A binder for this site on the HigA2-like helix-turn-helix domain-containing protein from Gammaproteobacteria faces mixed chemistry. Aliphatic and aromatic side chains lie among glutamines and charged residues, and covering the former can cost the latter their contact with water. All structures and outcomes here are computed, so the rankings reflect predictions and not measured affinities.

Target sequence: MATHDTTIQHTTPANGNVFDDLGFPPLEANKLQLKAQLMVTITQWVNEHQLTQQQAAEQLEVSRPRVSDVVNGKIEKFTIDALVDMIEHTGQHVTMNVA

Starting design, an 85-residue minibinder: DMTPEQRKLKLKIAAYFLVKIAIRRAGVDRKKAEKVRKQFFKDLEKVDTDKDIDRAFRKFLRKMRRLVIEKNGGGHPEVLKHFEL

Predicted structure:
Amino acid sequence: MATHDTTIQHTTPANGNVFDDLGFPPLEANKLQLKAQLMVTITQWVNEHQLTQQQAAEQLEVSRPRVSDVVNGKIEKFTIDALVDMIEHTGQHVTMNVA
Amino acid sequence: DMTPEQRKLKLKIAAYFLVKIAIRRAGVDRKKAEKVRKQFFKDLEKVDTDKDIDRAFRKFLRKMRRLVIEKNGGGHPEVLKHFEL
């Protein structure tokens, strides 16, 4: 694991918190990062199981437009609580670590 | 570490959020901002490495920054900071 933390430009969106790099306040950036990770997880699950949006909606127990909002990245339409509920319907469990 | 596909999706989510901010906070024209976002999504379809993915995202940021500057007569510092990586 190599780090190059002395670079002039710190654009590392995928490895770190892209919202922090974009200058959002740390609390907001951390919440956005968590939401984005949860949305990625749901979208991966849909793709890995080759589900249509209607099929995914049935398993996630939400409307089809709600699934469309997740896969199209409409992050502002979701709370962390709602995303956790959706993930639990897939049979996966969200665990959290506090550092 | 993320796969390239996970990286793309994370950046798509960030891009969608940033476009909403540019429209709602800085008054950028919705059609122009959505055109820039859609081109970014197309650009992502053509690349497979982290380097090229990040380059496409920086290009998106530059185009969005330009729209914010044009709409606001050269400045909206509270929004522009989000497009200056």
């Amino acid at each position: 694991m190599a780090t190059h933390d002395t670079t002039i430009q710190h654009t590392t969106p995928a490895n770190g918190n892209v919202f922090d790099d974009l200058g959002f306040p740390p609390l907001e950036a951390n919440k956005l990062q968590l939401k984005a990770q949860l949305m990625v997880t749901i979208t991966q699950w849909v793709n890995e199981h080759q589900l249509t949006q209607q099929q995914a909606a049935e398993q996630l127990e939400v409307s089809r437009p709600r699934v469309s909002d997740v896969v199209n990245g409409k992050i502002e339409k979701f709370t962390i609580d709602a995303l956790v509920d959706m993930i639990e319907h897939t049979g996966q469990h969200v665990t959290m670590n506090v550092a | 570490d993320m796969t390239p596909e996970q990286r793309k999706l994370k950046l798509k989510i960030a891009a969608y959020f940033l476009v909403k901010i540019a429209i709602r906070r800085a008054g950028v024209d919705r059609k122009k901002a959505e055109k820039v976002r859609k081109q970014f999504f197309k650009d992502l379809e053509k690349v497979d490495t982290d380097k090229d993915i990040d380059r496409a995202f920086r290009k998106f940021l530059r185009k969005m920054r330009r729209l914010v500057i044009e709409k606001n007569g050269g400045g909206h510092p509270e929004v522009l900071k989000h497009f200056e990586l």

The starting model meets the target mainly through binder helix 1, with further contacts from helices 3 and 4 and the C-terminus. Each design makes replacements in the current lead, the best binder so far.

## Design 1: Q6V/I13R

Q6V/I13R is predicted to make binding weaker. In helix 1 of the start, Q6 hydrogen-bonds to target Q44, and I13 rests against target A36, G73 and I75. The variant cannot be placed reliably on the target. Valine cannot form that hydrogen bond, and arginine brings charge to a nonpolar patch, so either may be responsible.

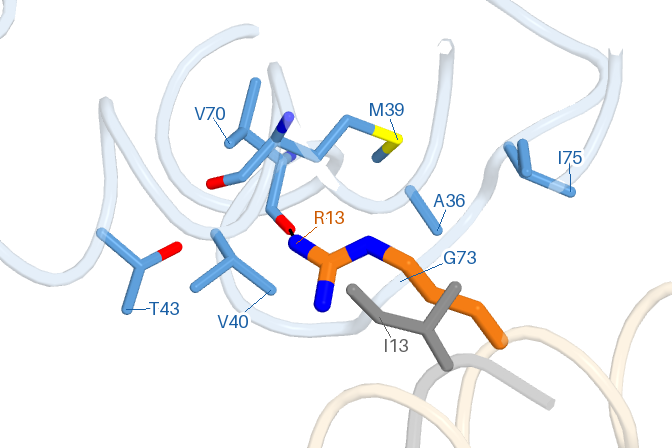
I13R near target A36, G73 and I75, with the old side chain in gray, the new one in orange and target residues in blue. These views use one predicted model apiece and draw its polar contacts as dashes; the text counts only contacts that most of the models share.

## Design 2: D54I

With D54I, the predicted interaction is essentially undisturbed. Neither aspartate nor isoleucine makes a lasting target contact from this helix 3 position, which probably explains why losing the charge matters little. The start remains the current lead.

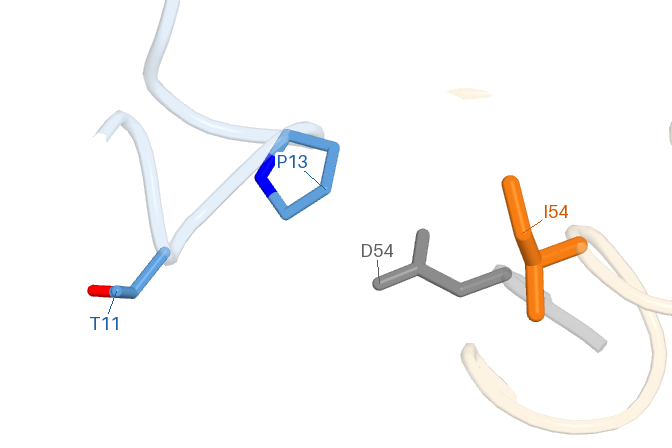
D54I with target T11 and P13.

## Design 3: H82F

The change is H82F, and the predicted hold on the target is looser. From helix 4, H82 lies against target F24 and hydrogen-bonds to the backbone of target L22. Phenylalanine keeps a ring but lacks the nitrogen needed for that bond. This is a plausible cause, although the variant yields no dependable bound model.

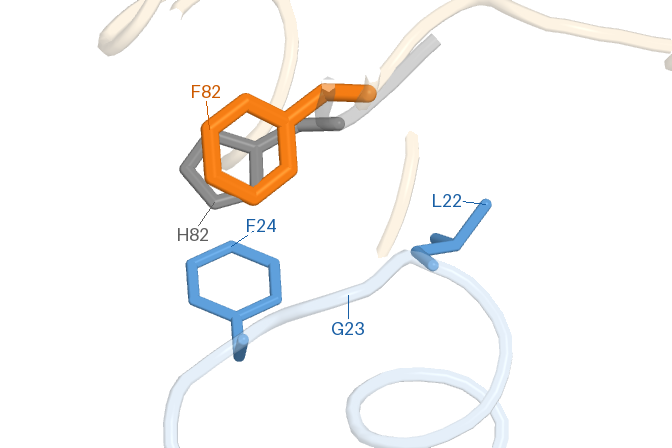
H82F with target L22, G23 and F24.

## Design 4: Q6I/L61Y

Q6I/L61Y makes predicted binding weaker. It removes the amide that bonds to target Q44 and puts a larger, more polar ring where helix 3 meets target L22. The variant's placement is uncertain, and the two effects cannot be separated.

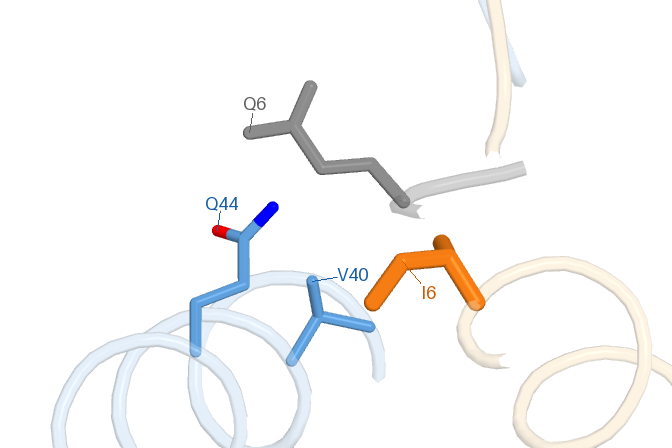
Q6I with target V40 and Q44.

## Design 5: F17L

Due to F17L, the modelled interaction is greatly reinforced. Both side chains reach from helix 1 into a hydrophobic cluster of target F19, F24, L32 and I75, so the contacts alone do not explain the gain. The smaller, more flexible leucine may fit the space better than a rigid ring. This design becomes the current lead.

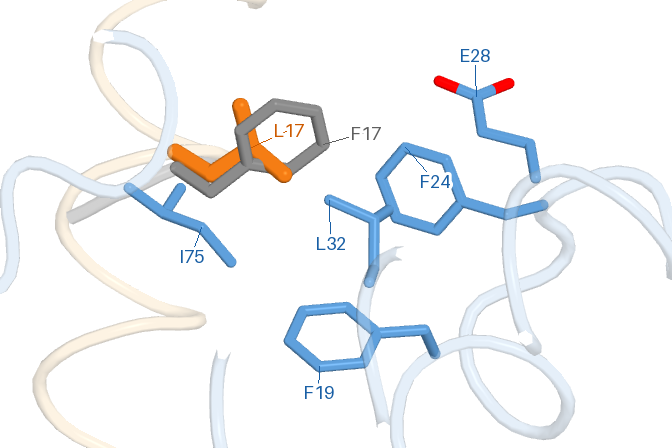
F17L among target F19, F24, L32 and I75.

## Design 6: Y16E/L61F

The change is Y16E/L61F, and the computed hold is looser. In the current lead, Y16 on helix 1 lies along target G73, K74 and E76 and hydrogen-bonds to E76. Glutamate retains only target K74, now through a salt bridge, while F61 still meets target L22.

The binder also shifts. Its K10 and I13 gain contact with target V40 and F19, respectively, while its Q6, A14 and L18 lose target Q44, F19 and F24. The salt bridge apparently does not compensate, but neither replacement can be blamed alone.

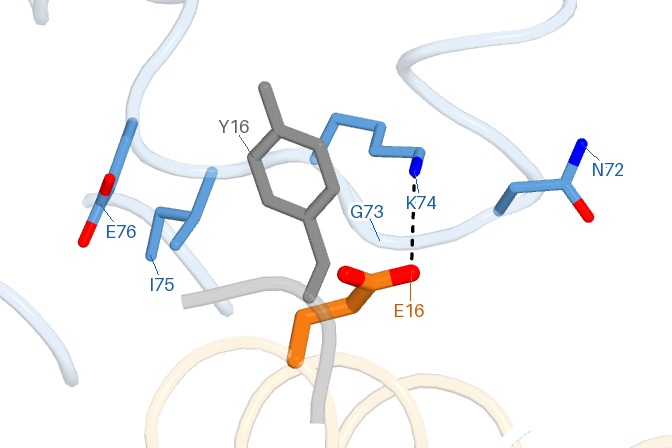
Y16E with target G73, K74 and E76.

## Design 7: E5W/A14Y

E5W/A14Y is predicted to make binding much weaker. Both positions are in helix 1, where E5 has no persistent target contact and A14 sits against target F19. No reliable complex emerges. Crowding by a tyrosine in place of alanine seems the likelier cause, though the tryptophan may contribute.

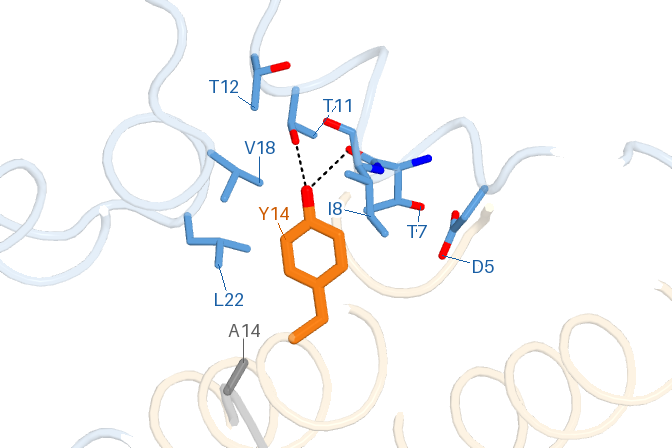
A14Y with target residues including T11, V18 and L22.

## Design 8: Q6I/K81S

Due to Q6I/K81S, the predicted interaction is severely undermined. Isoleucine preserves the contacts of Q6 with target V40 and Q44 but loses the hydrogen bond to Q44. On helix 4, K81 only grazes target L22 and G23, and serine grazes L22 alone. These modest differences do not clearly account for so large a decline.

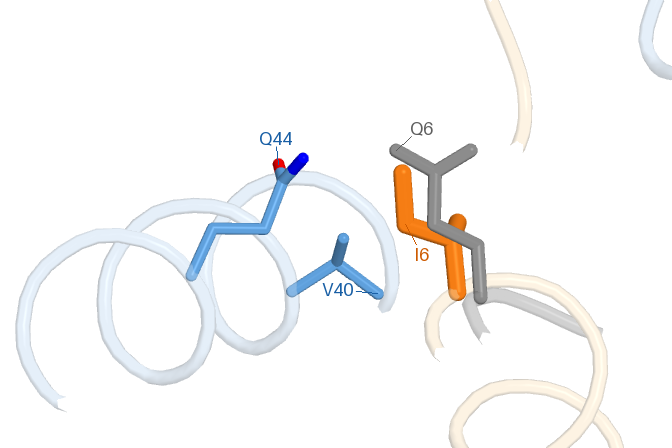
Q6I beside target V40 and Q44.

## Design 9: D1S/F57L

The change is D1S/F57L, and the predicted hold is tighter. At the binder's N-terminus, D1 brushes target A14, whereas serine has no regular partner. On helix 3, F57 rests on target L22, which leucine scarcely reaches. Binder Q6 also loses its contacts with target V40 and Q44, hydrogen bond included. Since contacts only diminish, they leave the gain unexplained. Both replacements pass into the current lead.

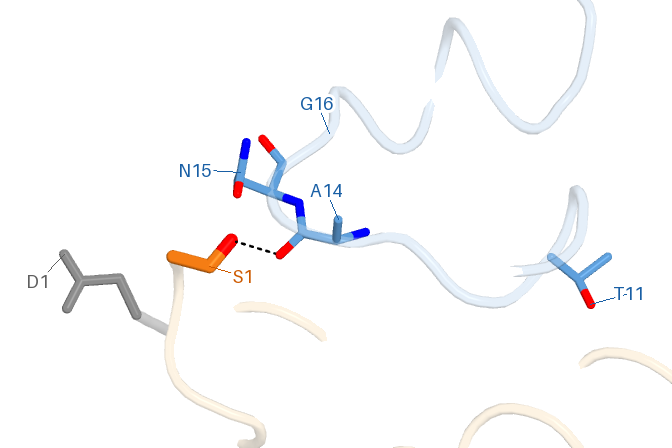
D1S with target T11, A14, N15 and G16.

## Design 10: K81R

K81R makes predicted binding no different to any clear degree. Arginine keeps the positive charge and, like lysine, only skims target G23. A new contact between binder D54 and target T11 brings no evident benefit, and the replacement is not kept.

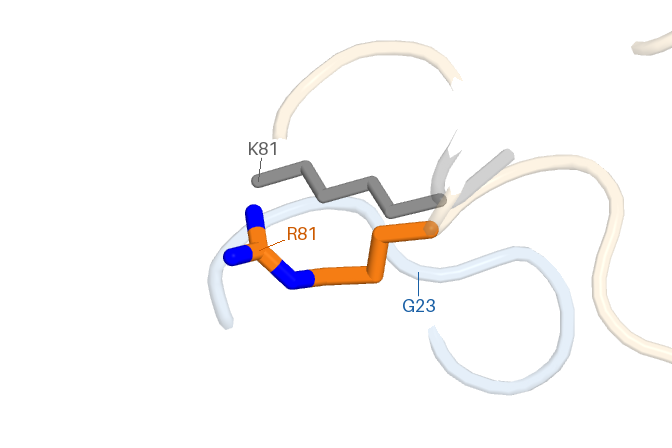
K81R with target G23.

## Design 11: S1R

With S1R, the computed interaction is largely undisturbed. Serine has no stable target contact, and arginine makes only a glancing one with target T12, probably too little to matter at a chain end. The current lead retains S1.

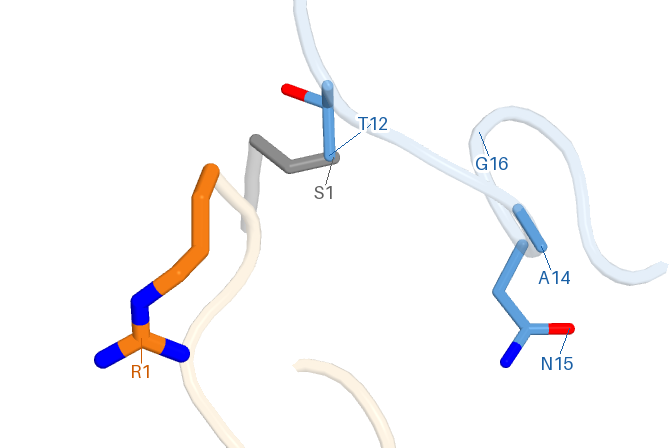
S1R with target T12, A14, N15 and G16.

## Design 12: A14I

The change is A14I, and the modelled hold is much looser. Isoleucine keeps alanine's contact with target F19 and adds target V18. However, binder K10 loses target V18 and Q37, including its hydrogen bond to Q37, and meets target A36 instead, while binder Q6 regains target Q44. This single replacement suggests that extra bulk at position 14 disturbs the seating of helix 1.

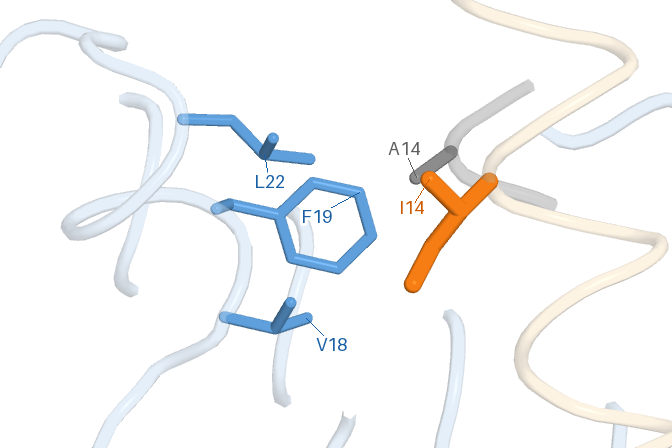
A14I with target V18, F19 and L22.

## Design 13: K10M

K10M is predicted to make binding stronger. From helix 1, lysine contacts target V18, Q37 and V40 and hydrogen-bonds to Q37. Methionine gives up that bond and the V18 contact, lying along target Q33, A36, Q37 and V40. A flexible, uncharged chain probably covers this helical surface without the cost of partly burying a charge. This design becomes the current lead.

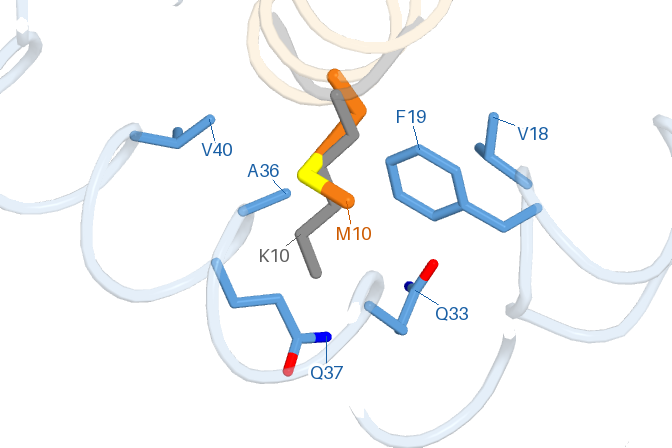
K10M with target Q33, A36, Q37 and V40.

## Design 14: K20V

With K20V, the predicted interaction is about the same. K20 on helix 1 forms a salt bridge with target E76, a residue that valine hardly reaches. The ion pair thus appears to add little net benefit, perhaps because water competes for both charges. The current lead keeps K20.

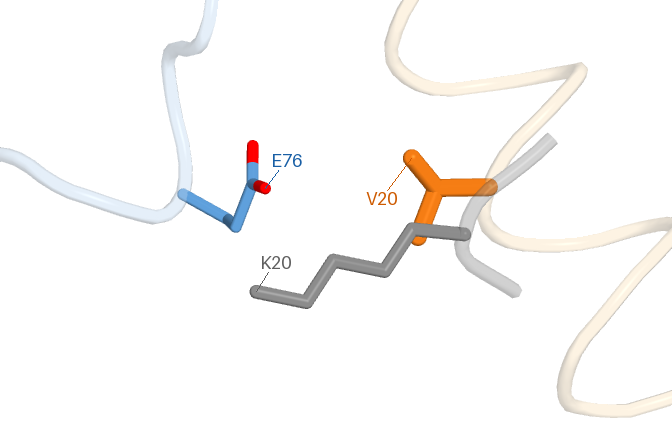
K20V with target E76.

## Design 15: A14M

The change is A14M, and the expected hold is much looser. Methionine extends beyond target F19 to target V18 and L22. Binder L18 loses target L22, while binder L85 gains it and binder Q6 meets target Q44. Even an unbranched chain seems too large here, and it may displace its neighbor L18.

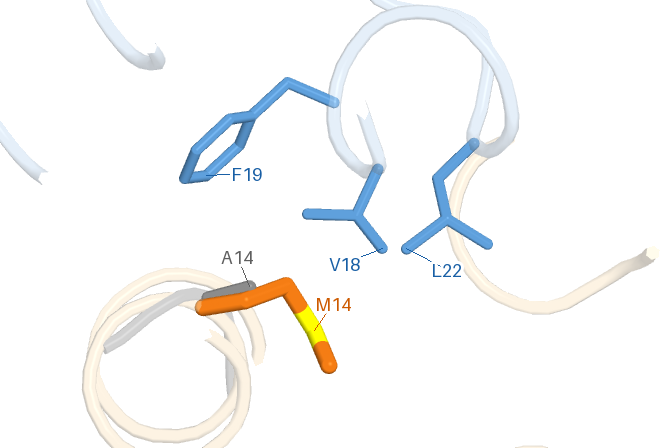
A14M with target V18, F19 and L22.

## Design 16: A14V/K81L

Due to A14V/K81L, the modelled interaction is undermined. Valine touches target V18 as well as F19, and L81 settles against target G23, which lysine only brushes. Binder Q6 gains target V40 and Q44, and binder M10 gains target V18, but binder L18 again loses target L22. Crowding at position 14 would fit the earlier results, although this pair does not isolate it. Neither replacement is kept.

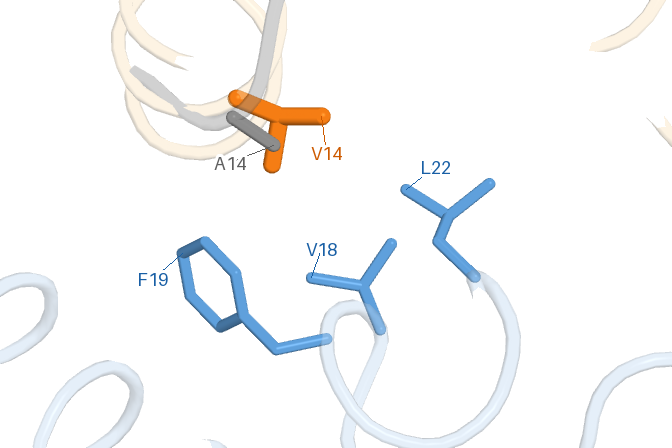
A14V with target V18, F19 and L22.

## The best design and what the predictions favor

Design 13 ranks best overall. It carries D1S/K10M/F17L/F57L, has a confidently modelled interface and is predicted to bind far better than the start.

Final sequence: SMTPEQRKLMLKIAAYLLVKIAIRRAGVDRKKAEKVRKQFFKDLEKVDTDKDIDRALRKFLRKMRRLVIEKNGGGHPEVLKHFEL

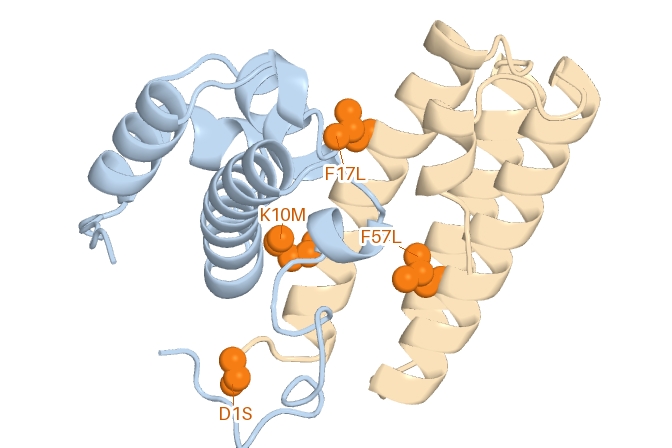
The final complex, with the target in pale blue, the binder in pale orange and side chains that differ from the start as orange spheres.

The predictions favor a closely fitted, mostly aliphatic face on binder helix 1. Leucine is strongly preferred to phenylalanine at position 17, against target F24, L32 and I75. Methionine is preferred to lysine at position 10, along the target helix from Q33 to V40. Position 14, facing target F19, is best left as alanine, since every design with a larger residue there ranks lower. Binder L9, L11, I13, L18 and I21 complete this face, and L61 on helix 3 adds contact with target L22.

Around it, the models favor rings that can also hydrogen-bond: binder H82 to the backbone of target L22 and, less certainly, binder Y16 to target E76. The salt bridge from binder K20 appears dispensable, and single replacements at positions 1, 54 and 81 change little. S1 and L57 are supported only as a pair.

The clearest things to avoid are bulk at position 14 and loss of the hydrogen-bonding group at 82. Paired replacements also caution against charge at 13, aromatic rings at 61 and branched hydrophobic residues at 6. For this target, predicted binding appears to depend more on how well side chains fit than on how many residues they touch.